The target was a transcriptional repressor from Eubacteriales, or possibly one domain of it. Its binding site combined a helical surface with neighbouring loops and a short strand.

Target sequence: MSERKNYSTKHNNELLKYLEEHKNEHLTVSQIYNDLTAKGISIGYATVYRQLEKLVNNSSVVKYTIDNTSSACFEYVGEEKLSKQSTYHLKCEHCGKIIHLSCNEIEEFENHILSHHNFKVDPAKTVFYGLCENCAK

Starting sequence of the 90-residue, two-helix minibinder: NELAAARAKLRRQLRDIAGFRRLMRRAARRIRALARLVRQGKASPYQRRQLANHRQIYRNLRSGLAELIREYRADRRYFRRLQRQARAQQ

In silico complex, binder last:
Amino acid sequence: MSERKNYSTKHNNELLKYLEEHKNEHLTVSQIYNDLTAKGISIGYATVYRQLEKLVNNSSVVKYTIDNTSSACFEYVGEEKLSKQSTYHLKCEHCGKIIHLSCNEIEEFENHILSHHNFKVDPAKTVFYGLCENCAK
Amino acid sequence: NELAAARAKLRRQLRDIAGFRRLMRRAARRIRALARLVRQGKASPYQRRQLANHRQIYRNLRSGLAELIREYRADRRYFRRLQRQARAQQ
């Protein structure tokens, strides 16, 4: 194997270790890059981006499209290769804060739409817009 | 074959470069809007934090774009070498 592959394997291992420590958390590329940099792990920003997209392609990472913002949200799900639960995103229209929503009631709503309106909602592409606690008062 | 694989890689790299440029333009627009509010004394504490966040995102994207361009240029040189070798064998 070439030395290029060994170097890539080292960066891949460091990224995977970070992702395992943050399993099921929703993170942006910038958050991941900044955290690795703060730990002294030297991985380029585009390298982190490309490695995340590779993991999306093999289903180890779920990519969430929130809106037309500059950032996607990524969730490492590991070897199970599926998110265990339907997670929706709430976006504050005033401050831009993202809140992750997963509860029985939202799943019941999802099931109602499927059963009564013959439509399967895609949680990874569904965003609720409104105001967070701080921006509402 | 090797020449076709190299060409496909260059095309993917150009798409990634274009994507990073789009993200940088989007971040720059948000920076300009927030910076205007700050200059006018109209920015909330949250908006001041968002300005700092978008500036950091812009810097990260710029670094990543430079990385992508360096890799593209190196792979393009390799591709051109393969093209020359293929022509010389005809």
């Amino acid at each position: 194997m070439s030395e290029r592959k060994n170097y890539s394997t080292k960066h891949n291992n460091e990224l995977l270790k970070y992702l395992e420590e943050h399993k099921n958390e929703h993170l942006t590329v910038s958050q991941i890059y900044n955290d690795l940099t703060a730990k002294g792990i030297s991985i380029g920003y585009a390298t982190v981006y490309r490695q995340l997209e590779k993991l999306v392609n093999n289903s180890s990472v779920v990519k969430y499209t929130i809106d037309n913002t500059s950032s996607a949200c990524f969730e490492y799900v590991g070897e199970e290769k599926l998110s265990k639960q339907s997670t929706y995103h709430l976006k504050c229209e005033h401050c831009g804060k993202i809140i992750h929503l997963s509860c029985n009631e939202i799943e019941e709503f999802e099931n109602h739409i499927l059963s009564h309106h013959n439509f399967k909602v895609d949680p990874a592409k569904t965003v609720f817009y409104g105001l967070c606690e701080n921006c509402a008062k | 074959n090797e020449l076709a694989a190299a060409r496909a890689k260059l095309r993917r790299q150009l798409r990634d470069i274009a994507g990073f440029r789009r993200l940088m333009r989007r971040a720059a627009r948000r920076i300009r809007a927030l910076a205007r509010l700050v200059r006018q004394g109209k920015a909330s504490p949250y908006q001041r934090r968002q300005l700092a966040n978008h500036r950091q995102i812009y810097r990260n994207l710029r670094s990543g774009l430079a990385e992508l361009i360096r890799e593209y240029r190196a792979d393009r040189r390799y591709f051109r070498r393969l093209q020359r070798q293929a022509r010389a064998q005809q």

All structures and binding outcomes were predicted computationally rather than measured. Each design was compared with its parent sequence, the best one up to that point.

## Design 1: I57L

Binder I57, in helix 2, grazed target S30. The sequence containing I57L was predicted to bind far more tightly and became the parent sequence. L57 lightly touched target S30, Y45 and S71. Leucine may have fitted better than β-branched isoleucine, although such light contacts hardly explained so large a gain.

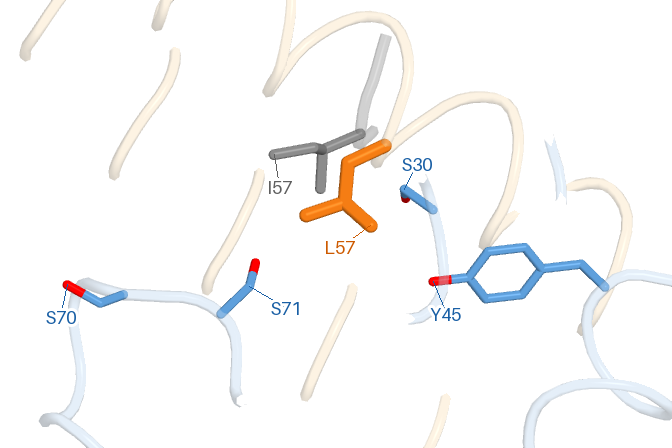
I57L is shown beside target S30, Y45, S70 and S71, with the old side chain gray, the new one orange and target residues blue. Only one of the repeated predictions is pictured each time, with dashes for its possible hydrogen bonds; the text goes by what most predictions agree on, which may be fewer bonds.

## Design 2: L57H, E67Y, E71Y

In helix 2, L57 bordered target Y45, E67 hydrogen-bonded to the target's Y45–T47 backbone and T47 side chain, and E71 formed a salt bridge with target R50. Against the parent sequence, the triple mutant lost heavily on predicted binding. No reliable complex emerged. Removing both acids or placing a polar ring at position 57 could have been responsible.

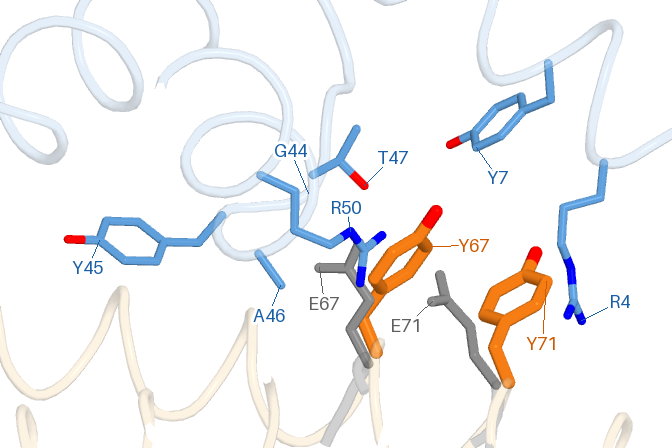
E67Y and E71Y are overlaid on the parent pose near target G44–T47 and R50.

## Design 3: G64A, A66N, A88R

In helix 2, G64 skimmed target Y45 and A46, while A66 and A88 made no lasting contact. The mutant looked like a large step backward in predicted affinity and could not be placed with confidence. The added methyl at position 64 may have crowded the target, though its effect was not isolated.

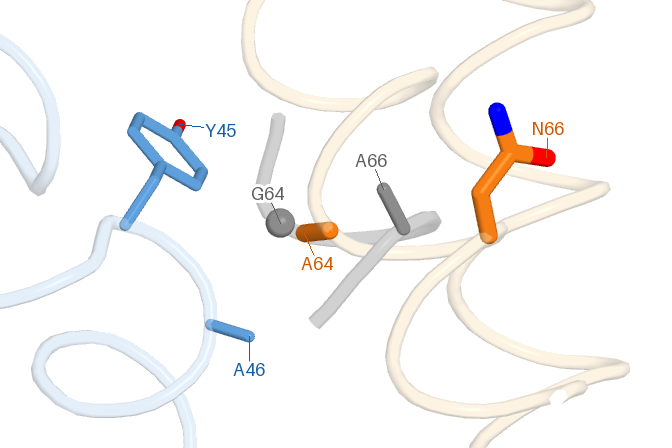
G64A and A66N are shown with target Y45 and A46.

## Design 4: Y46N, G64V

Binder Y46, early in helix 2, rested on target C95, G96 and K97, and binder G64 faced target Y45 and A46. Carrying Y46N and G64V, the binder was expected to attach far less firmly. Its placement was uncertain, but crowding by valine and lost aromatic packing were both plausible causes.

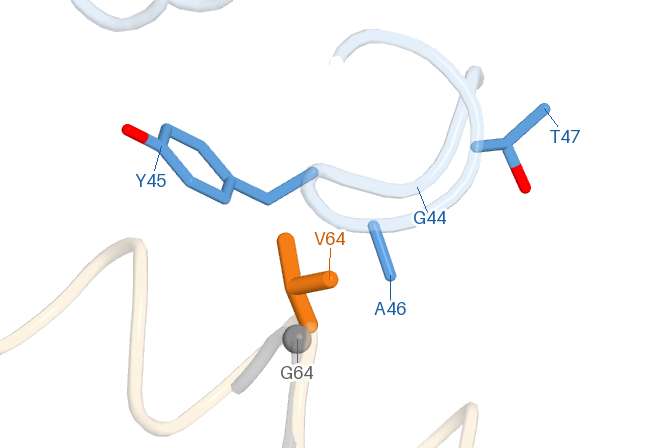
G64V is overlaid on the parent pose beside target G44–T47.

## Design 5: Q56E, E71D, D75E

Along helix 2, Q56 brushed target N34, while E71 and D75 paired with target R50 and R4, respectively. The mutated sequence was predicted to bind about as tightly and was not kept. D71 retained its salt bridge, E75 lost contact, E56 hydrogen-bonded to target N34, and binder R30 settled against target T69. Gains and losses may have cancelled.

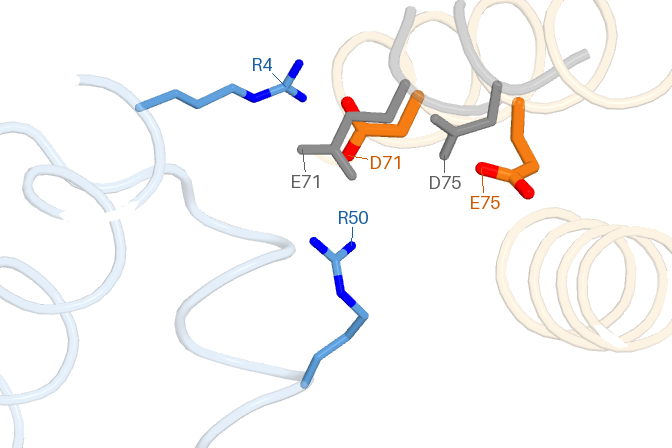
E71D and D75E are shown with target R4 and R50.

## Design 6: R26T, L61F, Y78M

R26 in helix 1 hydrogen-bonded to the backbone of target N68; in helix 2, L61 lay against target Y45 and Y78 had no stable partner. Against the parent sequence, this design lost on computed binding. T26 lost contact, F61 stayed on target Y45 and M78 reached target M1. Contacts with target N34, C95 and K97 were lost elsewhere, so the larger ring may have shifted the helix.

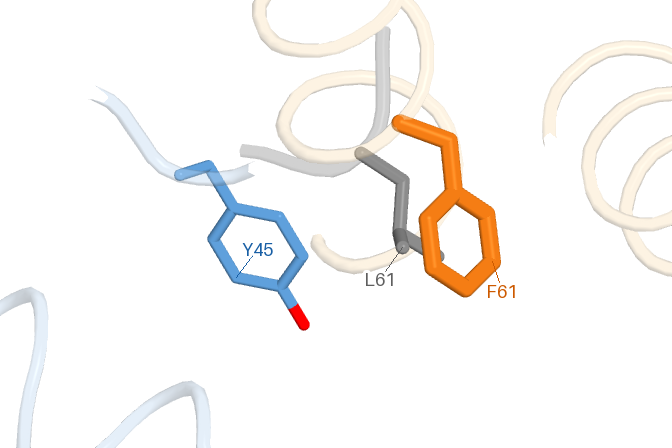
L61F is shown beside target Y45.

## Design 7: G19T, R30Q

In helix 1, G19 made no persistent contact and R30 grazed target C95. The double mutant looked like an improvement in predicted binding, and both mutations were carried forward. T19 brushed target Y49, and Q30 packed against target T69. Either the new packing or a steadier helix without the flexible glycine could have helped.

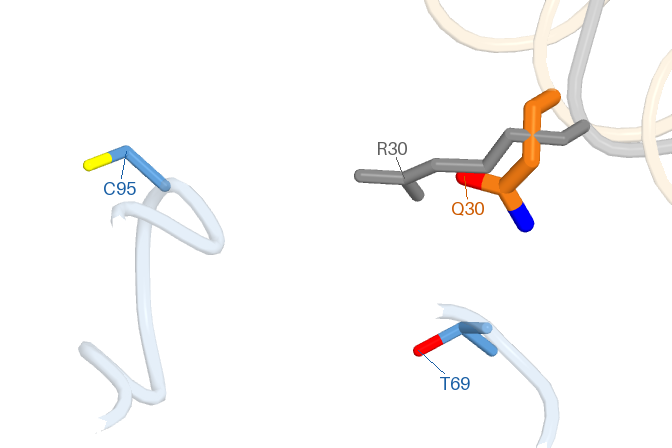
R30Q is shown with target T69 and C95.

## Design 8: R12E, R26Q

In helix 1, R12 had no regular target partner, whereas R26 packed against target N68 and bonded to its backbone. Carrying R12E and R26Q, the binder was expected to attach about as firmly, and the parent sequence stood. E12 remained unengaged and Q26 only skimmed target N68, suggesting that the hydrogen bond was dispensable.

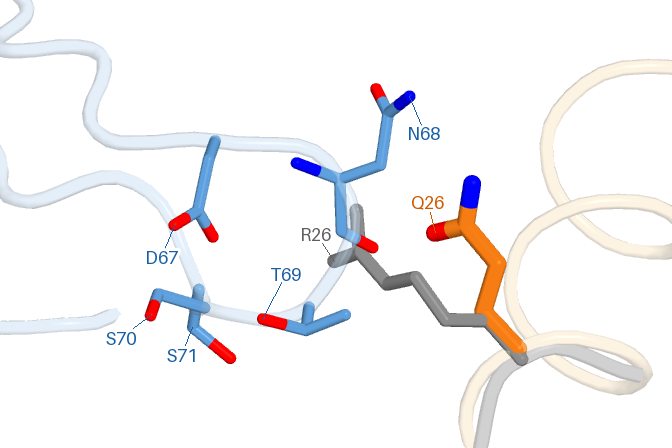
R26Q is shown beside target D67–S71.

## Design 9: R26K, E67S

Binder R26 held target N68, and binder E67 lay against target G44 and A46 while hydrogen-bonding to A46 and T47. The sequence containing R26K and E67S was predicted to bind more loosely. K26 bonded to the backbone of target N68 and S70, but S67 lost contact. The short, neutral serine was therefore the likelier cause.

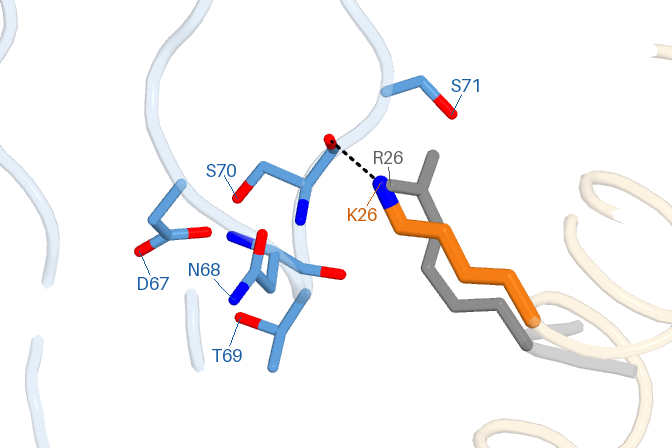
R26K is shown beside target D67–S71.

## Design 10: G64F

Binder G64 lay just within reach of target Y45 and A46. Against the parent sequence, G64F lost by a wide margin on predicted binding, and no dependable binding mode was found. Together with the alanine and valine designs, this single mutation suggested that helix 2 passed too close to the target here to admit a side chain.

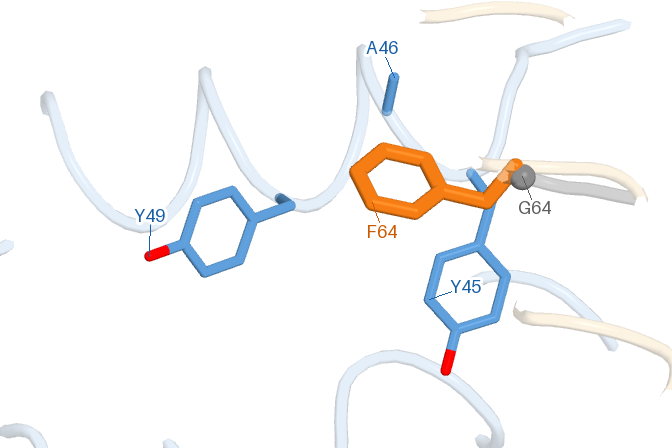
G64F is shown with target Y45, A46 and Y49.

## Design 11: Q30R, Y46R, N60L

Binder Q30 contacted target T69, and binder Y46 covered target C95–K97. N60, in helix 2, hydrogen-bonded to target S30 and N34 and lay against Y33 and Y45. The mutant looked like a step backward in modelled binding. L60 kept the packing but could not form the hydrogen bonds, R30 only grazed target T69, and R46 retained only target C95. Any of these losses could have contributed.

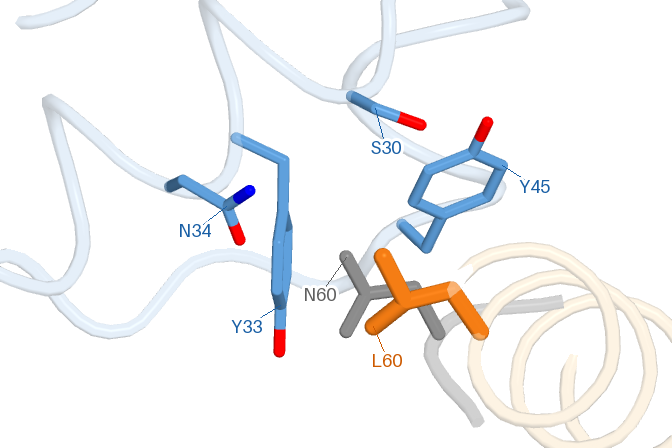
N60L is shown with target S30, Y33, N34 and Y45.

## Design 12: F20A, L57R

F20 in helix 1 sat against target Y45, A46 and Y49, and binder L57 lightly met target S30, Y45 and S71. Carrying F20A and L57R, the binder was expected to attach far less firmly. No trustworthy complex was obtained. Losing the ring, introducing a charge, or both probably disrupted the nonpolar packing around target Y45.

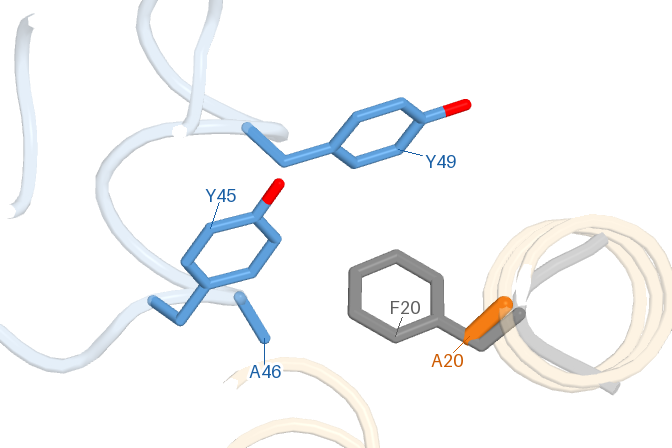
F20A is overlaid on the parent pose beside target Y45, A46 and Y49.

## Design 13: D16W, Q50S, Q56N

D16 in helix 1 skimmed target Y49 and R50; in helix 2, Q50 had no lasting contact and Q56 brushed target N34. The mutated sequence was predicted to bind more tightly and became the parent sequence. W16 spread over target Y49, R50 and E53, N56 hydrogen-bonded to target N34, and S50 stayed unengaged. Binder L23 also met target Y49, and binder E67 gained a salt bridge to target R50. Tryptophan's broad ring suits tyrosine and arginine neighbours and may have helped, although it was not tested alone.

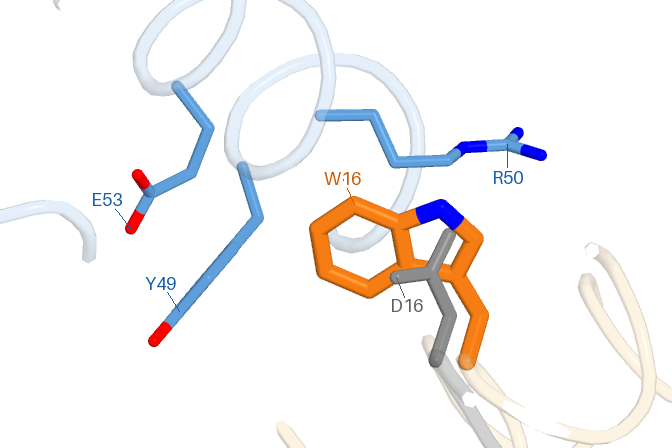
D16W is shown with target Y49, R50 and E53.

## Design 14: E67D, A74V

In helix 2, E67 engaged target G44–T47 and R50, while A74 grazed target R4. Against the parent sequence, the pair roughly tied on predicted binding and was not kept. Neither new residue held a stable contact, and binder L68 left target R50. The contacts did not explain the tie; perhaps negative charge at position 67 mattered more than its particular bonds.

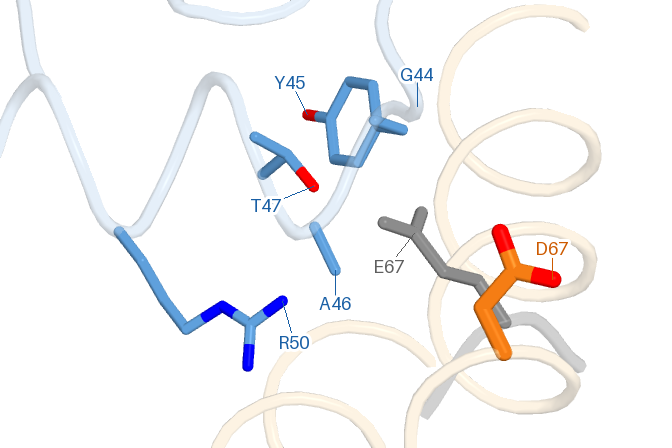
E67D is shown with target G44–T47 and R50.

## Design 15: S44A

S44, in the binder's connecting loop, lightly touched target C95. The S44A mutant looked like a setback in predicted affinity. A44 made no lasting contact, binder Y46 traded target K97 for H94, and binder Q47 and N56 lost their interactions with target C95 and N34. The serine hydroxyl may have helped position the start of helix 2.

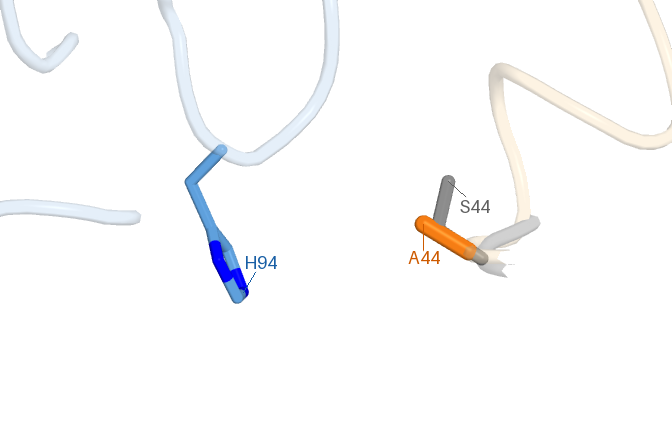
S44A is shown near target H94, with the parent binder overlaid on the new pose.

## Design 16: Y46R

Binder Y46 rested on target G96 and K97. Carrying Y46R, the binder was expected to attach less firmly. R46 packed against target C95 and K97, bringing two positive charges together, and binder N56 and N60 lost their hydrogen bonds to target N34. Repulsion and loss of the aromatic ring were plausible causes.

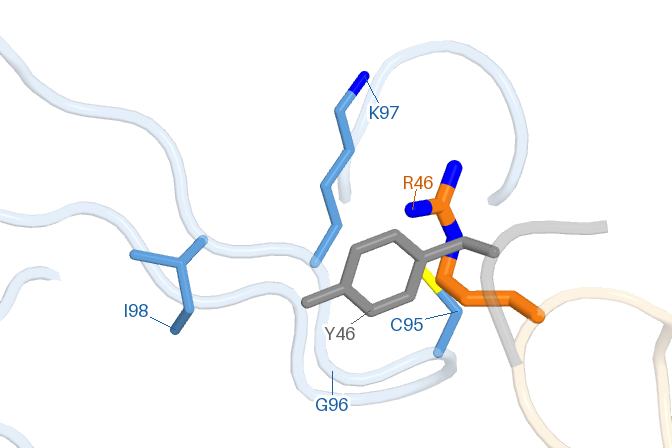
Y46R is shown beside target C95–I98.

## Final design and target preferences

Design 13 was the best overall, with far better predicted binding than the start. It carried D16W, G19T, R30Q, Q50S, Q56N and I57L.

Final sequence: NELAAARAKLRRQLRWIATFRRLMRRAARQIRALARLVRQGKASPYQRRSLANHRNLYRNLRSGLAELIREYRADRRYFRRLQRQARAQQ

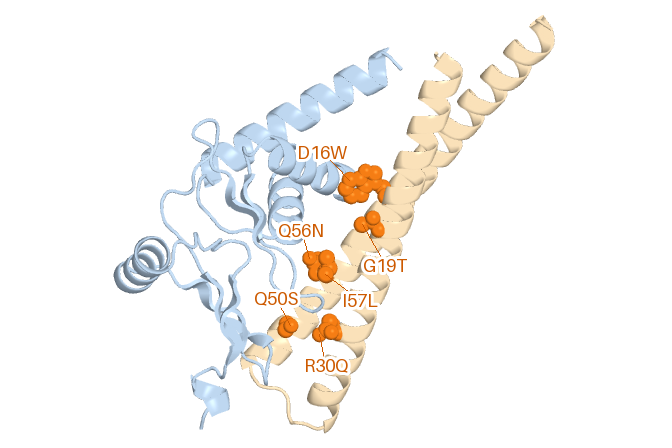
The final complex is shown with the target pale blue, the binder pale orange and side chains that differ from the start as orange spheres.

The predictions favored a nonpolar binder face over target Y45, A46 and Y49, built from F20, L23, L61 and L68. Leucine at position 57 and glycine at 64 had the clearest support. Tryptophan at 16, threonine at 19 and glutamine at 30 were favored only as parts of combined mutations.

Around this face, the preferred binder offered asparagines at 56 and 60 to the target's S30/N34 patch, and acids at 67 and 71 near target T47 and R50, where aspartate was also tolerated. It kept tyrosine at 46 against the target strand and serine at 44 in the loop. The predictions disfavored added bulk at 64 and positive charge beside target K97, along with designs that removed the ring at 20, neutralized 67, or placed histidine or arginine at 57.